# A nanobody against a helix and strand edge of an SCP2 domain

An exposed hydrophobic patch beside a stretch of bare backbone poses two chemical problems: a binder must cover the greasy side chains while supplying partners for the amides and carbonyls it shields from water. This site, on an SCP2 domain-containing protein from Thermoanaerobaculum, offered both, with charged residues at its rim.

The target: MELAKLFSQEGGEALRAAINAQERWQKEAAGWTAALGLVVEQSAGSQALLVKLENGTCQEVRPVAEAELEHADFVLRGSESLWRGILSGQVDPVGAVFMGKLKVARGNVMALSARTGAARLLLETAKGVLEGLA

The starting nanobody: QVQLVESGGGLVQAGGSLRLSCAASGFTEDLLAERWYRQAPGKEREWVAAIAAGIIFTYYADSVKGRFTISRDNAKNTVYLQMNSLKPEDTAVYYCNVFVQVNWYHQEDYWGQGTQVTVSA

The predicted pose of the binder on its target:
């Protein structure tokens, strides 16, 4: 599975549309306003995805340069293999943070933990989107 | 100044038990978790167990599940690793780690000096 397909304009728009279509999202993300960065470390740089939420609605998902995440509320950084494990469901992302494998490069860990339901749903939805982009 | 002091290591025969302790002092940051790592000769340091602060969640590496238990004594600001059914492959230097939120956006890790555990066949 090519993570680069998710970290693209097409992948980002597909994720934005898919997450907003889920009824569970309305409950899990209720009232949440935040900018989230997802960063995949690679040997020759990184790939990053910006996810903008406004009052529970996912307003934008797009690829960005990592520098554009300077003011994001949360930035999650991990290796490519870690992200594949998370998206496949083999690695629990909450556990990965506390193990130190998934870095909260920016953000308050306890504030993010209050939104674990939304975060898990976002990652589950991203897996489905990535599989659909085949 | 942050100080983490591990103790309880030693030599033990396979099948035996040890209890490691980590006494922490000198930090004022918001505690997120205490962890244990280990490093065998010639290998990279690997995570073993974690206990999240303020929430009763514990996590274990697959290689130690069912054999090791992490716990915390808040009154003593001390974290423990109970190691049962020890195997020669558990031989390593064990490090205590404290994971803290140092400001709204950032975390830090503090590390102990390590304690040797040697499990003979």
């Amino acid at each position: 599975m090519e993570l680069a397909k998710l970290f693209s304009q097409e992948g980002g728009e597909a994720l934005r549309a898919a997450i907003n279509a889920q009824e569970r999202w309305q409950k899990e993300a209720a009232g949440w306003t935040a900018a989230l960065g997802l960063v995949v470390e690679q040997s020759a740089g990184s790939q990053a995805l910006l996810v903008k939420l406004e009052n529970g609605t996912c307003q934008e998902v797009r690829p960005v340069a990592e520098a554009e995440l300077e003011h994001a509320d949360f930035v999650l950084r991990g290796s490519e293999s870690l992200w594949r494990g998370i998206l496949s469901g083999q690695v629990d992302p909450v556990g990965a943070v506390f193990m130190g494998k998934l870095k909260v490069a920016r953000g308050n860990v306890m504030a993010l933990s209050a939104r674990t339901g939304a975060a898990r749903l976002l990652l589950e939805t991203a897996k489905g989107v990535l599989e659909g982009l085949a | 100044q942050v100080q983490l002091v591990e103790s309880g290591g030693g030599l033990v025969q396979a099948g035996g038990s040890l209890r490691l302790s980590c006494a922490a002092s000198g930090f004022t940051e918001d505690l997120l978790a205490e962890r244990w790592y280990r490093q065998a000769p010639g290998k990279e340091r690997e995570w073993v167990a974690a206990i999240a602060a303020g929430i009763i969640f514990t996590y274990y590496a697959d290689s130690v599940k069912g054999r090791f238990t992490i716990s915390r004594d808040n009154a003593k600001n001390t974290v423990y690793l109970q190691m049962n059914s020890l195997k020669p492959e558990d031989t390593a230097v064990y490090y205590c780690n404290v994971f803290v939120q140092v400001n709204w956006y950032h975390q830090e890790d503090y590390w102990g000096q390590g304690t040797q555990v040697t499990v003979s066949a």

Numbering runs sequentially along each chain rather than by an antibody scheme. All structures and changes in binding described here were computed, not measured.

At the start, the binder's Trp47, Ala52 and Tyr59 lay against the target helix bearing Phe98 and Met99, whose backbone took hydrogen bonds from binder Arg35 and Tyr37. CDR3 ran along target Arg106 to Val109. Each step made replacements in the running best, initially this starting nanobody.

## The backbone edge and the hydrophobic patch

The short version for step 1, Tyr105 to Gln with Gln107 to Ile: likely much worse binding. In CDR3, Tyr105 had rested on target Arg106 and Gln107 on target Val109, and both had hydrogen-bonded to the backbone of target Gly107. The variant gave no reliable pose, so its contacts could not be read.

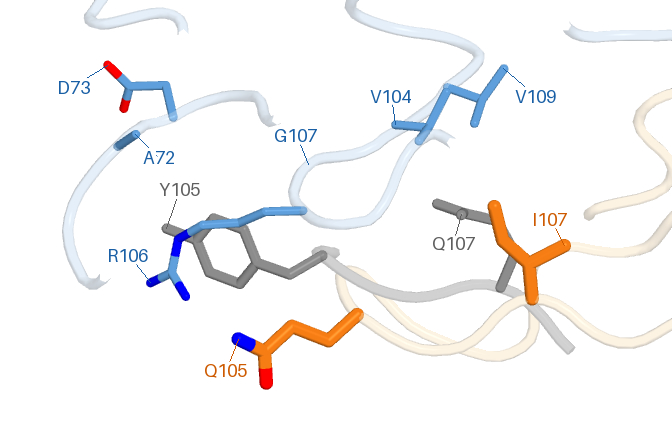
Tyr105 to Gln and Gln107 to Ile near target Arg106, Gly107 and Val109, with old side chains gray, new ones orange and target residues blue. The close-ups each come from a single predicted structure, whose polar contacts are dashed; only those that persist from model to model count as bonds in the text.

Step 2 combined Ile55 to Phe in CDR2 with Phe99 to Trp in CDR3, and one would expect this variant to bind more tightly. Phe99 had only grazed target Val97, whereas the larger indole reached target Val97, Phe98 and Val109. Position 55 made no consistent contact either way, which pointed to the tryptophan without isolating it. Both replacements were kept.

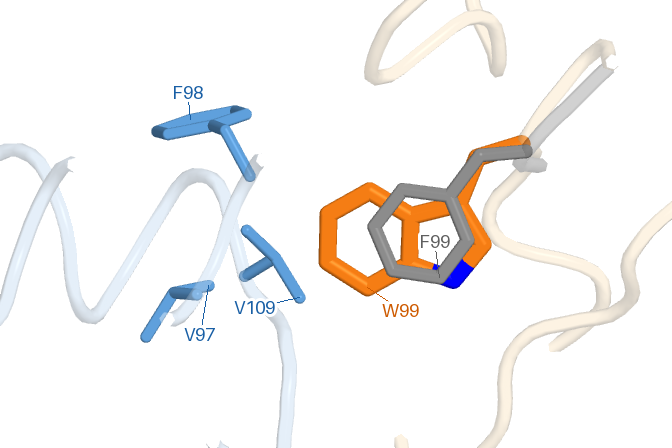
Phe99 to Trp beside target Val97, Phe98 and Val109.

Predicted affinity after step 3, Leu32 to Tyr in CDR1 with His106 to Gln in CDR3, stood far below that of the running best. Tyr32 met target Val109 and Met110 as leucine had, position 106 stayed peripheral, and binder Gln107 gained target Val104. These contacts did not explain the loss.

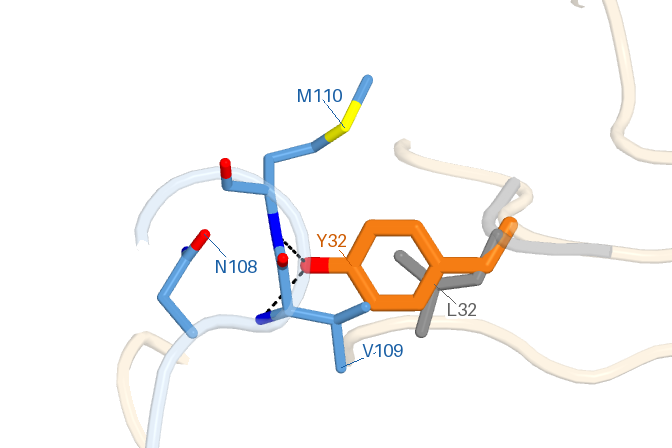
Leu32 to Tyr beside target Asn108, Val109 and Met110.

Carrying Ala52 to Asp in CDR2, the step 4 binder was predicted to attach about as firmly as the running best. Either side chain lay against target Phe98, and the carboxylate found no charged partner. Alanine stayed.

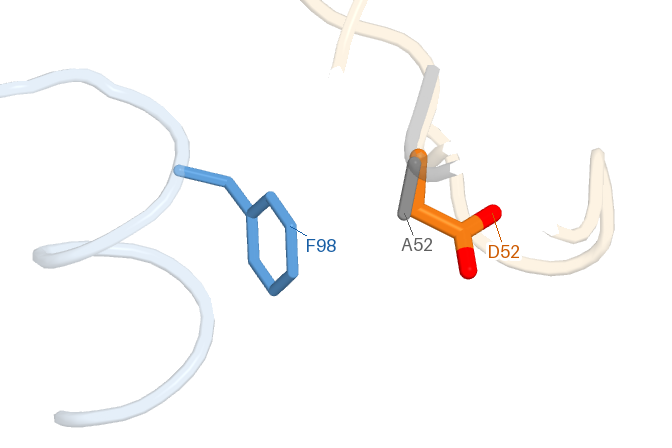
Ala52 to Asp beside target Phe98.

## CDR3 along target Arg106

The short version for step 5, Tyr105 to Gln with Gln107 to Lys: likely much worse binding. Gln105 still met target Arg106 and bonded to target Gly107, though no longer backbone to backbone. Lys107 added contacts with target Val104, but binder Gln101 lost its bond to target Gly107, suggesting a disturbed loop.

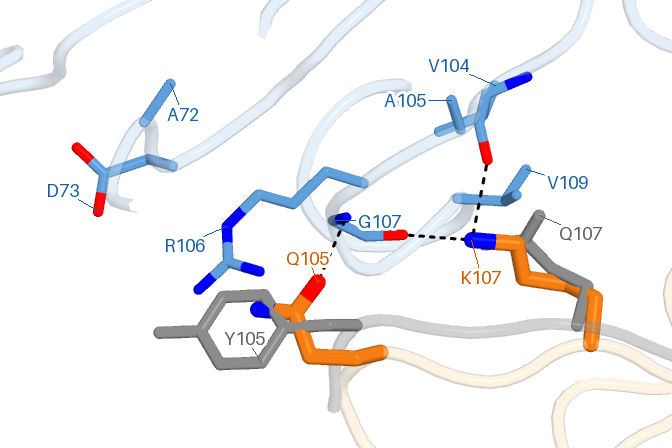
Gln107 to Lys and Tyr105 to Gln near target Val104, Arg106, Gly107 and Val109.

With Tyr105 to Ser alone, in step 6, one would expect weaker binding. Serine kept both the backbone bond to target Gly107 and contact with target Arg106, but probably covered much less of the arginine than a ring could.

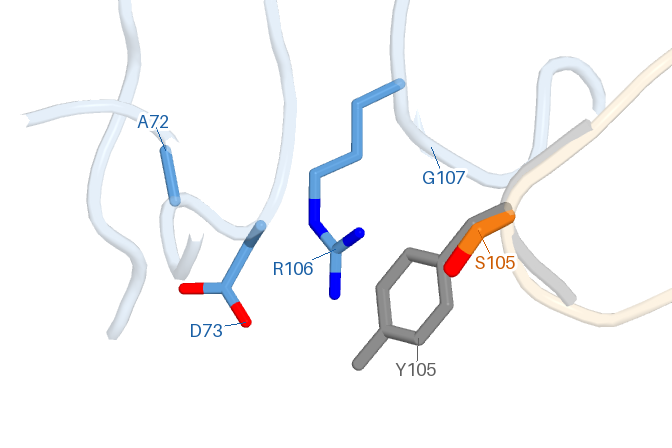
Tyr105 to Ser beside target Arg106 and Gly107.

Modelled affinity after step 7, Tyr105 to Gln alone, also stood below that of the running best. The same contacts survived, so extra length apparently could not substitute for an aromatic face. The loss was smaller than in steps 1 and 5, implying that the replacements at binder position 107 had added to it there.

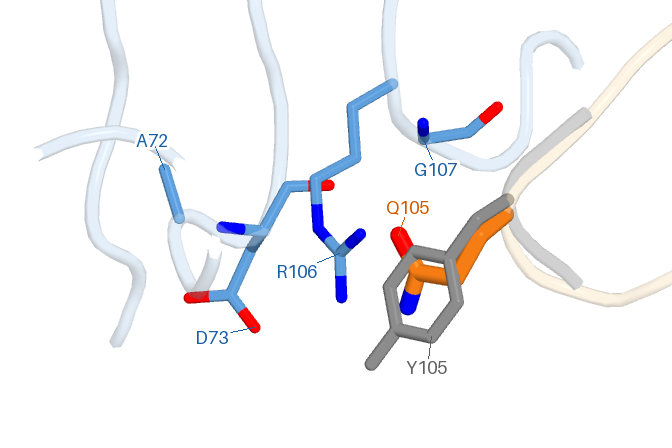
Tyr105 to Gln beside target Arg106 and Gly107.

Carrying Trp104 to Ser and Tyr105 to Phe, the step 8 binder was expected to attach with roughly equal firmness. Ser104 gave up the indole's packing against target Asn108 and Ala111 but held the backbone bond to that asparagine. Phe105 reproduced tyrosine's contacts, consistent with the ring mattering more than the hydroxyl. Neither replacement was kept.

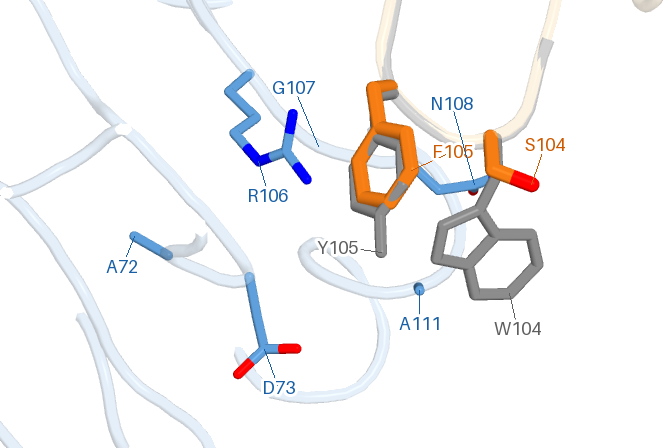
Tyr105 to Phe and Trp104 to Ser near target Arg106, Gly107, Asn108 and Ala111.

The short version for step 9, Tyr59 to Phe in CDR2 with Tyr105 to Glu: likely worse binding. Phe59 still covered target Gly95 and Phe98. Glu105 kept the old contacts and added a salt bridge to target Arg106, but an exposed ion pair competes with water and may not have repaid the missing ring.

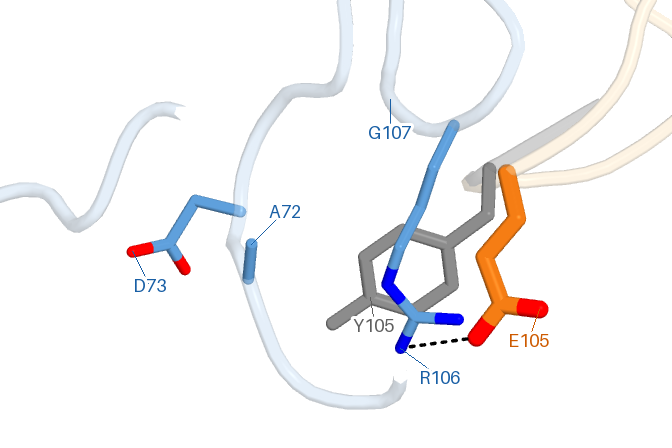
Tyr105 to Glu near target Asp73, Arg106 and Gly107.

## CDR2 and the flanks of CDR3

Step 10 paired Gly54 to Ile in CDR2 with Gln107 to Leu, and one would expect tighter binding. Where glycine had made no lasting contact, Ile54 reached target Phe98 and Met110. Leu107 traded glutamine's bond to target Gly107 and contact with target Val109 for packing against target Val104 and Arg106. Binder Arg35 gained a bond to the target Val97 backbone and, with binder Tyr59, reached target Met99, while binder Leu32 left target Met110. Broader hydrophobic burial was a plausible cause, and both replacements were carried forward.

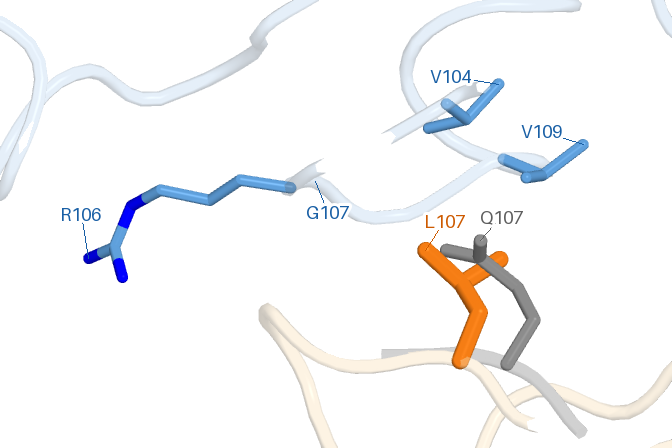
Gln107 to Leu among target Val104, Arg106, Gly107 and Val109.

Computed affinity after step 11, Trp104 to Arg, stood about level with that of the running best. Arginine exchanged packing against target Asn108 and Ala111 for a salt bridge to target Asp73. The backbone bond to target Asn108 persisted, as it had with serine, which may explain the tolerance. Tryptophan stayed.

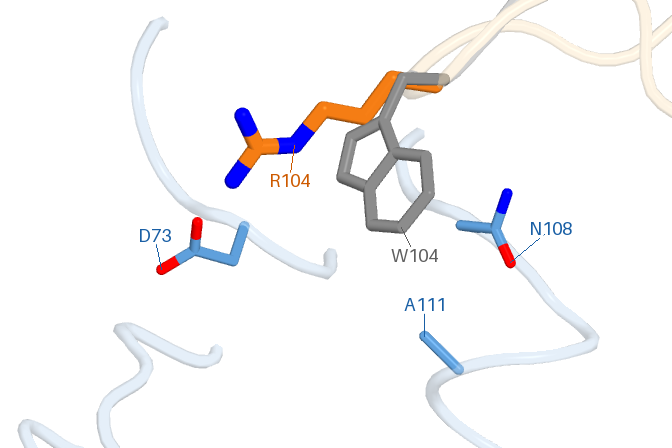
Trp104 to Arg near target Asp73, Asn108 and Ala111.

Carrying Tyr59 to Lys, the step 12 binder was predicted to attach less firmly. Tyrosine had spanned target Gly95, Phe98 and Met99, whereas lysine only brushed the glycine. Binder Phe57 gained target Phe98, but binder Arg35 lost target Met99. A flexible, charged chain seemed a poor cover for this nonpolar surface.

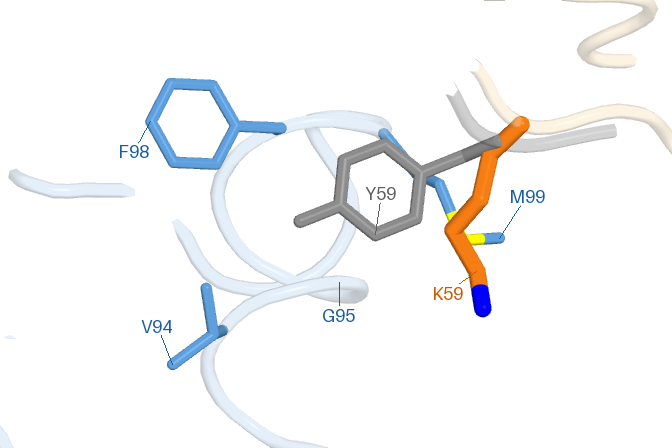
Tyr59 to Lys near target Gly95, Phe98 and Met99.

The short version for step 13, Ile54 to Val with Leu107 to Thr: likely little change. Val54 held target Met110 but lost target Phe98, Thr107 only skimmed target Val104, Gly107 and Val109, and binder Arg35 lost its bond to target Val97. The thinner contacts did not explain the level outcome, and neither replacement was kept.

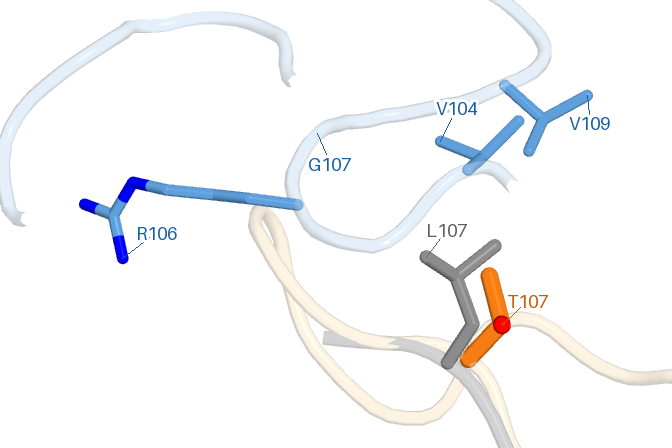
Leu107 to Thr near target Val104, Arg106, Gly107 and Val109.

## Around target Phe98 and the strand edge

Step 14 combined Ala50 to Gly in CDR2 with Tyr105 to Asp, and one would expect far weaker binding. Position 50 lost its light touch on target Phe98, and binder Arg35 lost target Met99. Asp105 kept its backbone bond, packed against target Gly107 and formed a salt bridge to target Arg106, while binder Trp104 added a bond to target Asn108. Again charge seemed a poor substitute for the ring, though glycine may also have loosened CDR2.

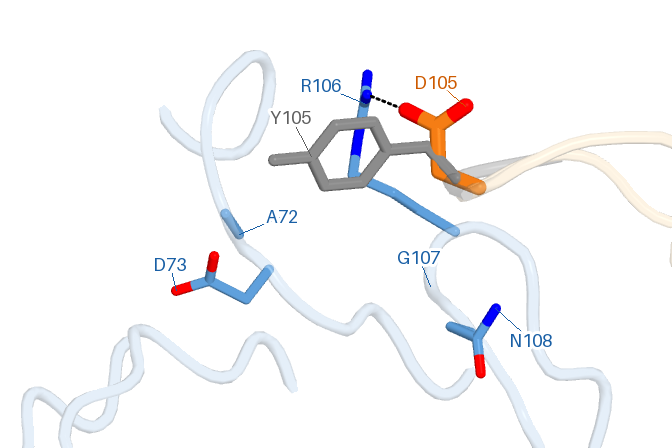
Tyr105 to Asp near target Asp73, Arg106, Gly107 and Asn108.

Predicted affinity after step 15, Tyr105 to Asp with Leu107 to Phe, stood far below that of the running best. Both original side chains had leaned on target Arg106, and no dependable pose emerged without them. Phe107 could not be judged apart from the aspartate.

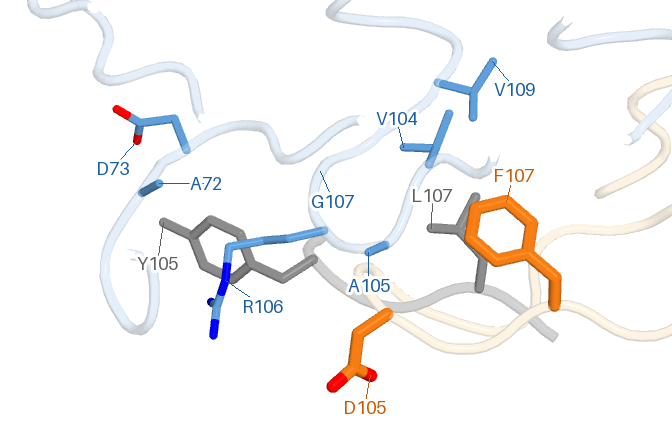
Leu107 to Phe and Tyr105 to Asp near target Val104, Arg106 and Gly107.

Carrying Trp99 to Leu and Trp104 to His, the step 16 binder was expected to attach much less firmly. No trustworthy pose was found. Trp99 had by then been touching target Val97, Phe98, Val104 and Val109, and since binder position 104 had tolerated other side chains, losing this central indole was the likelier cause.

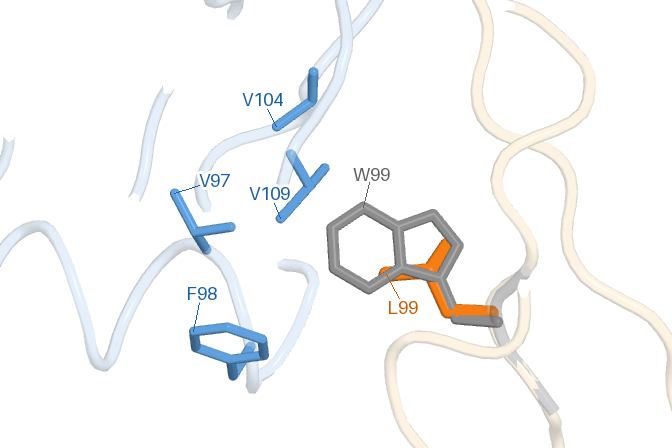
Trp99 to Leu, with the variant laid onto the earlier design's pose, near target Val97, Phe98, Val104 and Val109.

The short version for step 17, Ala52 to Asp again: likely better binding. Position 52 still touched only target Phe98, but binder Ile54 now also reached target Val109 and Ser113. The replacement had been neutral before Ile54 and Leu107 arrived, so aspartate may have helped by shaping CDR2 and seating the isoleucine. It was kept.

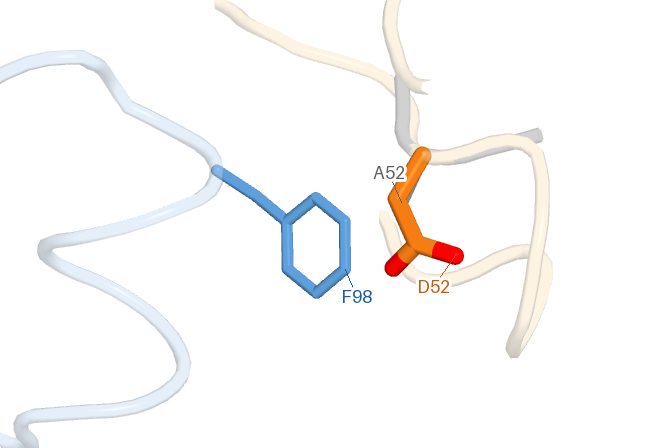
Ala52 to Asp against target Phe98.

## The assembled interface

The step 17 design was the best overall, with a confidently modelled interface and predicted binding far stronger than at the start. It carried Ala52 to Asp, Gly54 to Ile, Ile55 to Phe, Phe99 to Trp and Gln107 to Leu. Its Phe55, initially without a partner, now lay against target Val94, Phe98 and Ser113.

Its sequence: QVQLVESGGGLVQAGGSLRLSCAASGFTEDLLAERWYRQAPGKEREWVAAIDAIFIFTYYADSVKGRFTISRDNAKNTVYLQMNSLKPEDTAVYYCNVWVQVNWYHLEDYWGQGTQVTVSA

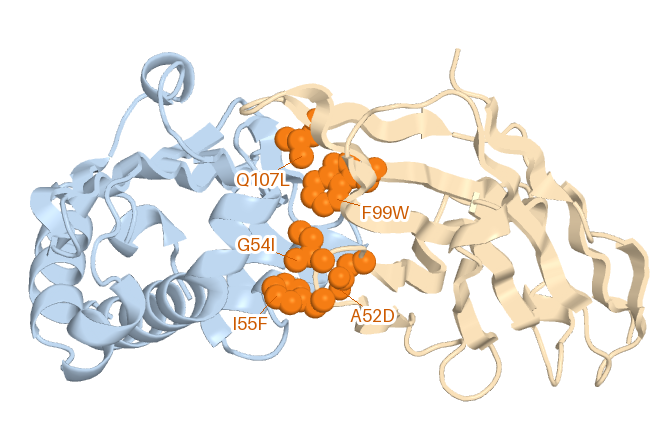
The whole final complex, with the target pale blue, the binder pale orange and side chains that differ from the start as orange spheres.

## What the target wants

The predictions favored broad hydrophobic cover around target Phe98 and Val109: tryptophan at binder position 99, an aromatic ring at 59, and Ile54 and Phe55 alongside, with Asp52 helping in that setting. Backbone hydrogen bonds framed this patch, from binder Arg35 and Tyr37 to the target helix, and from binder residues 101, 104 and 105 to target Gly107 through Val109.

Against target Arg106, the predictions favored an aromatic side chain at binder position 105. Binder position 104 was permissive, and Leu107 suited target Val104, although threonine was tolerated in combination with Val54. The choices to avoid were nonaromatic polar or acidic residues at binder 105, even those forming a salt bridge, lysine at 59, and probably a smaller side chain at 99.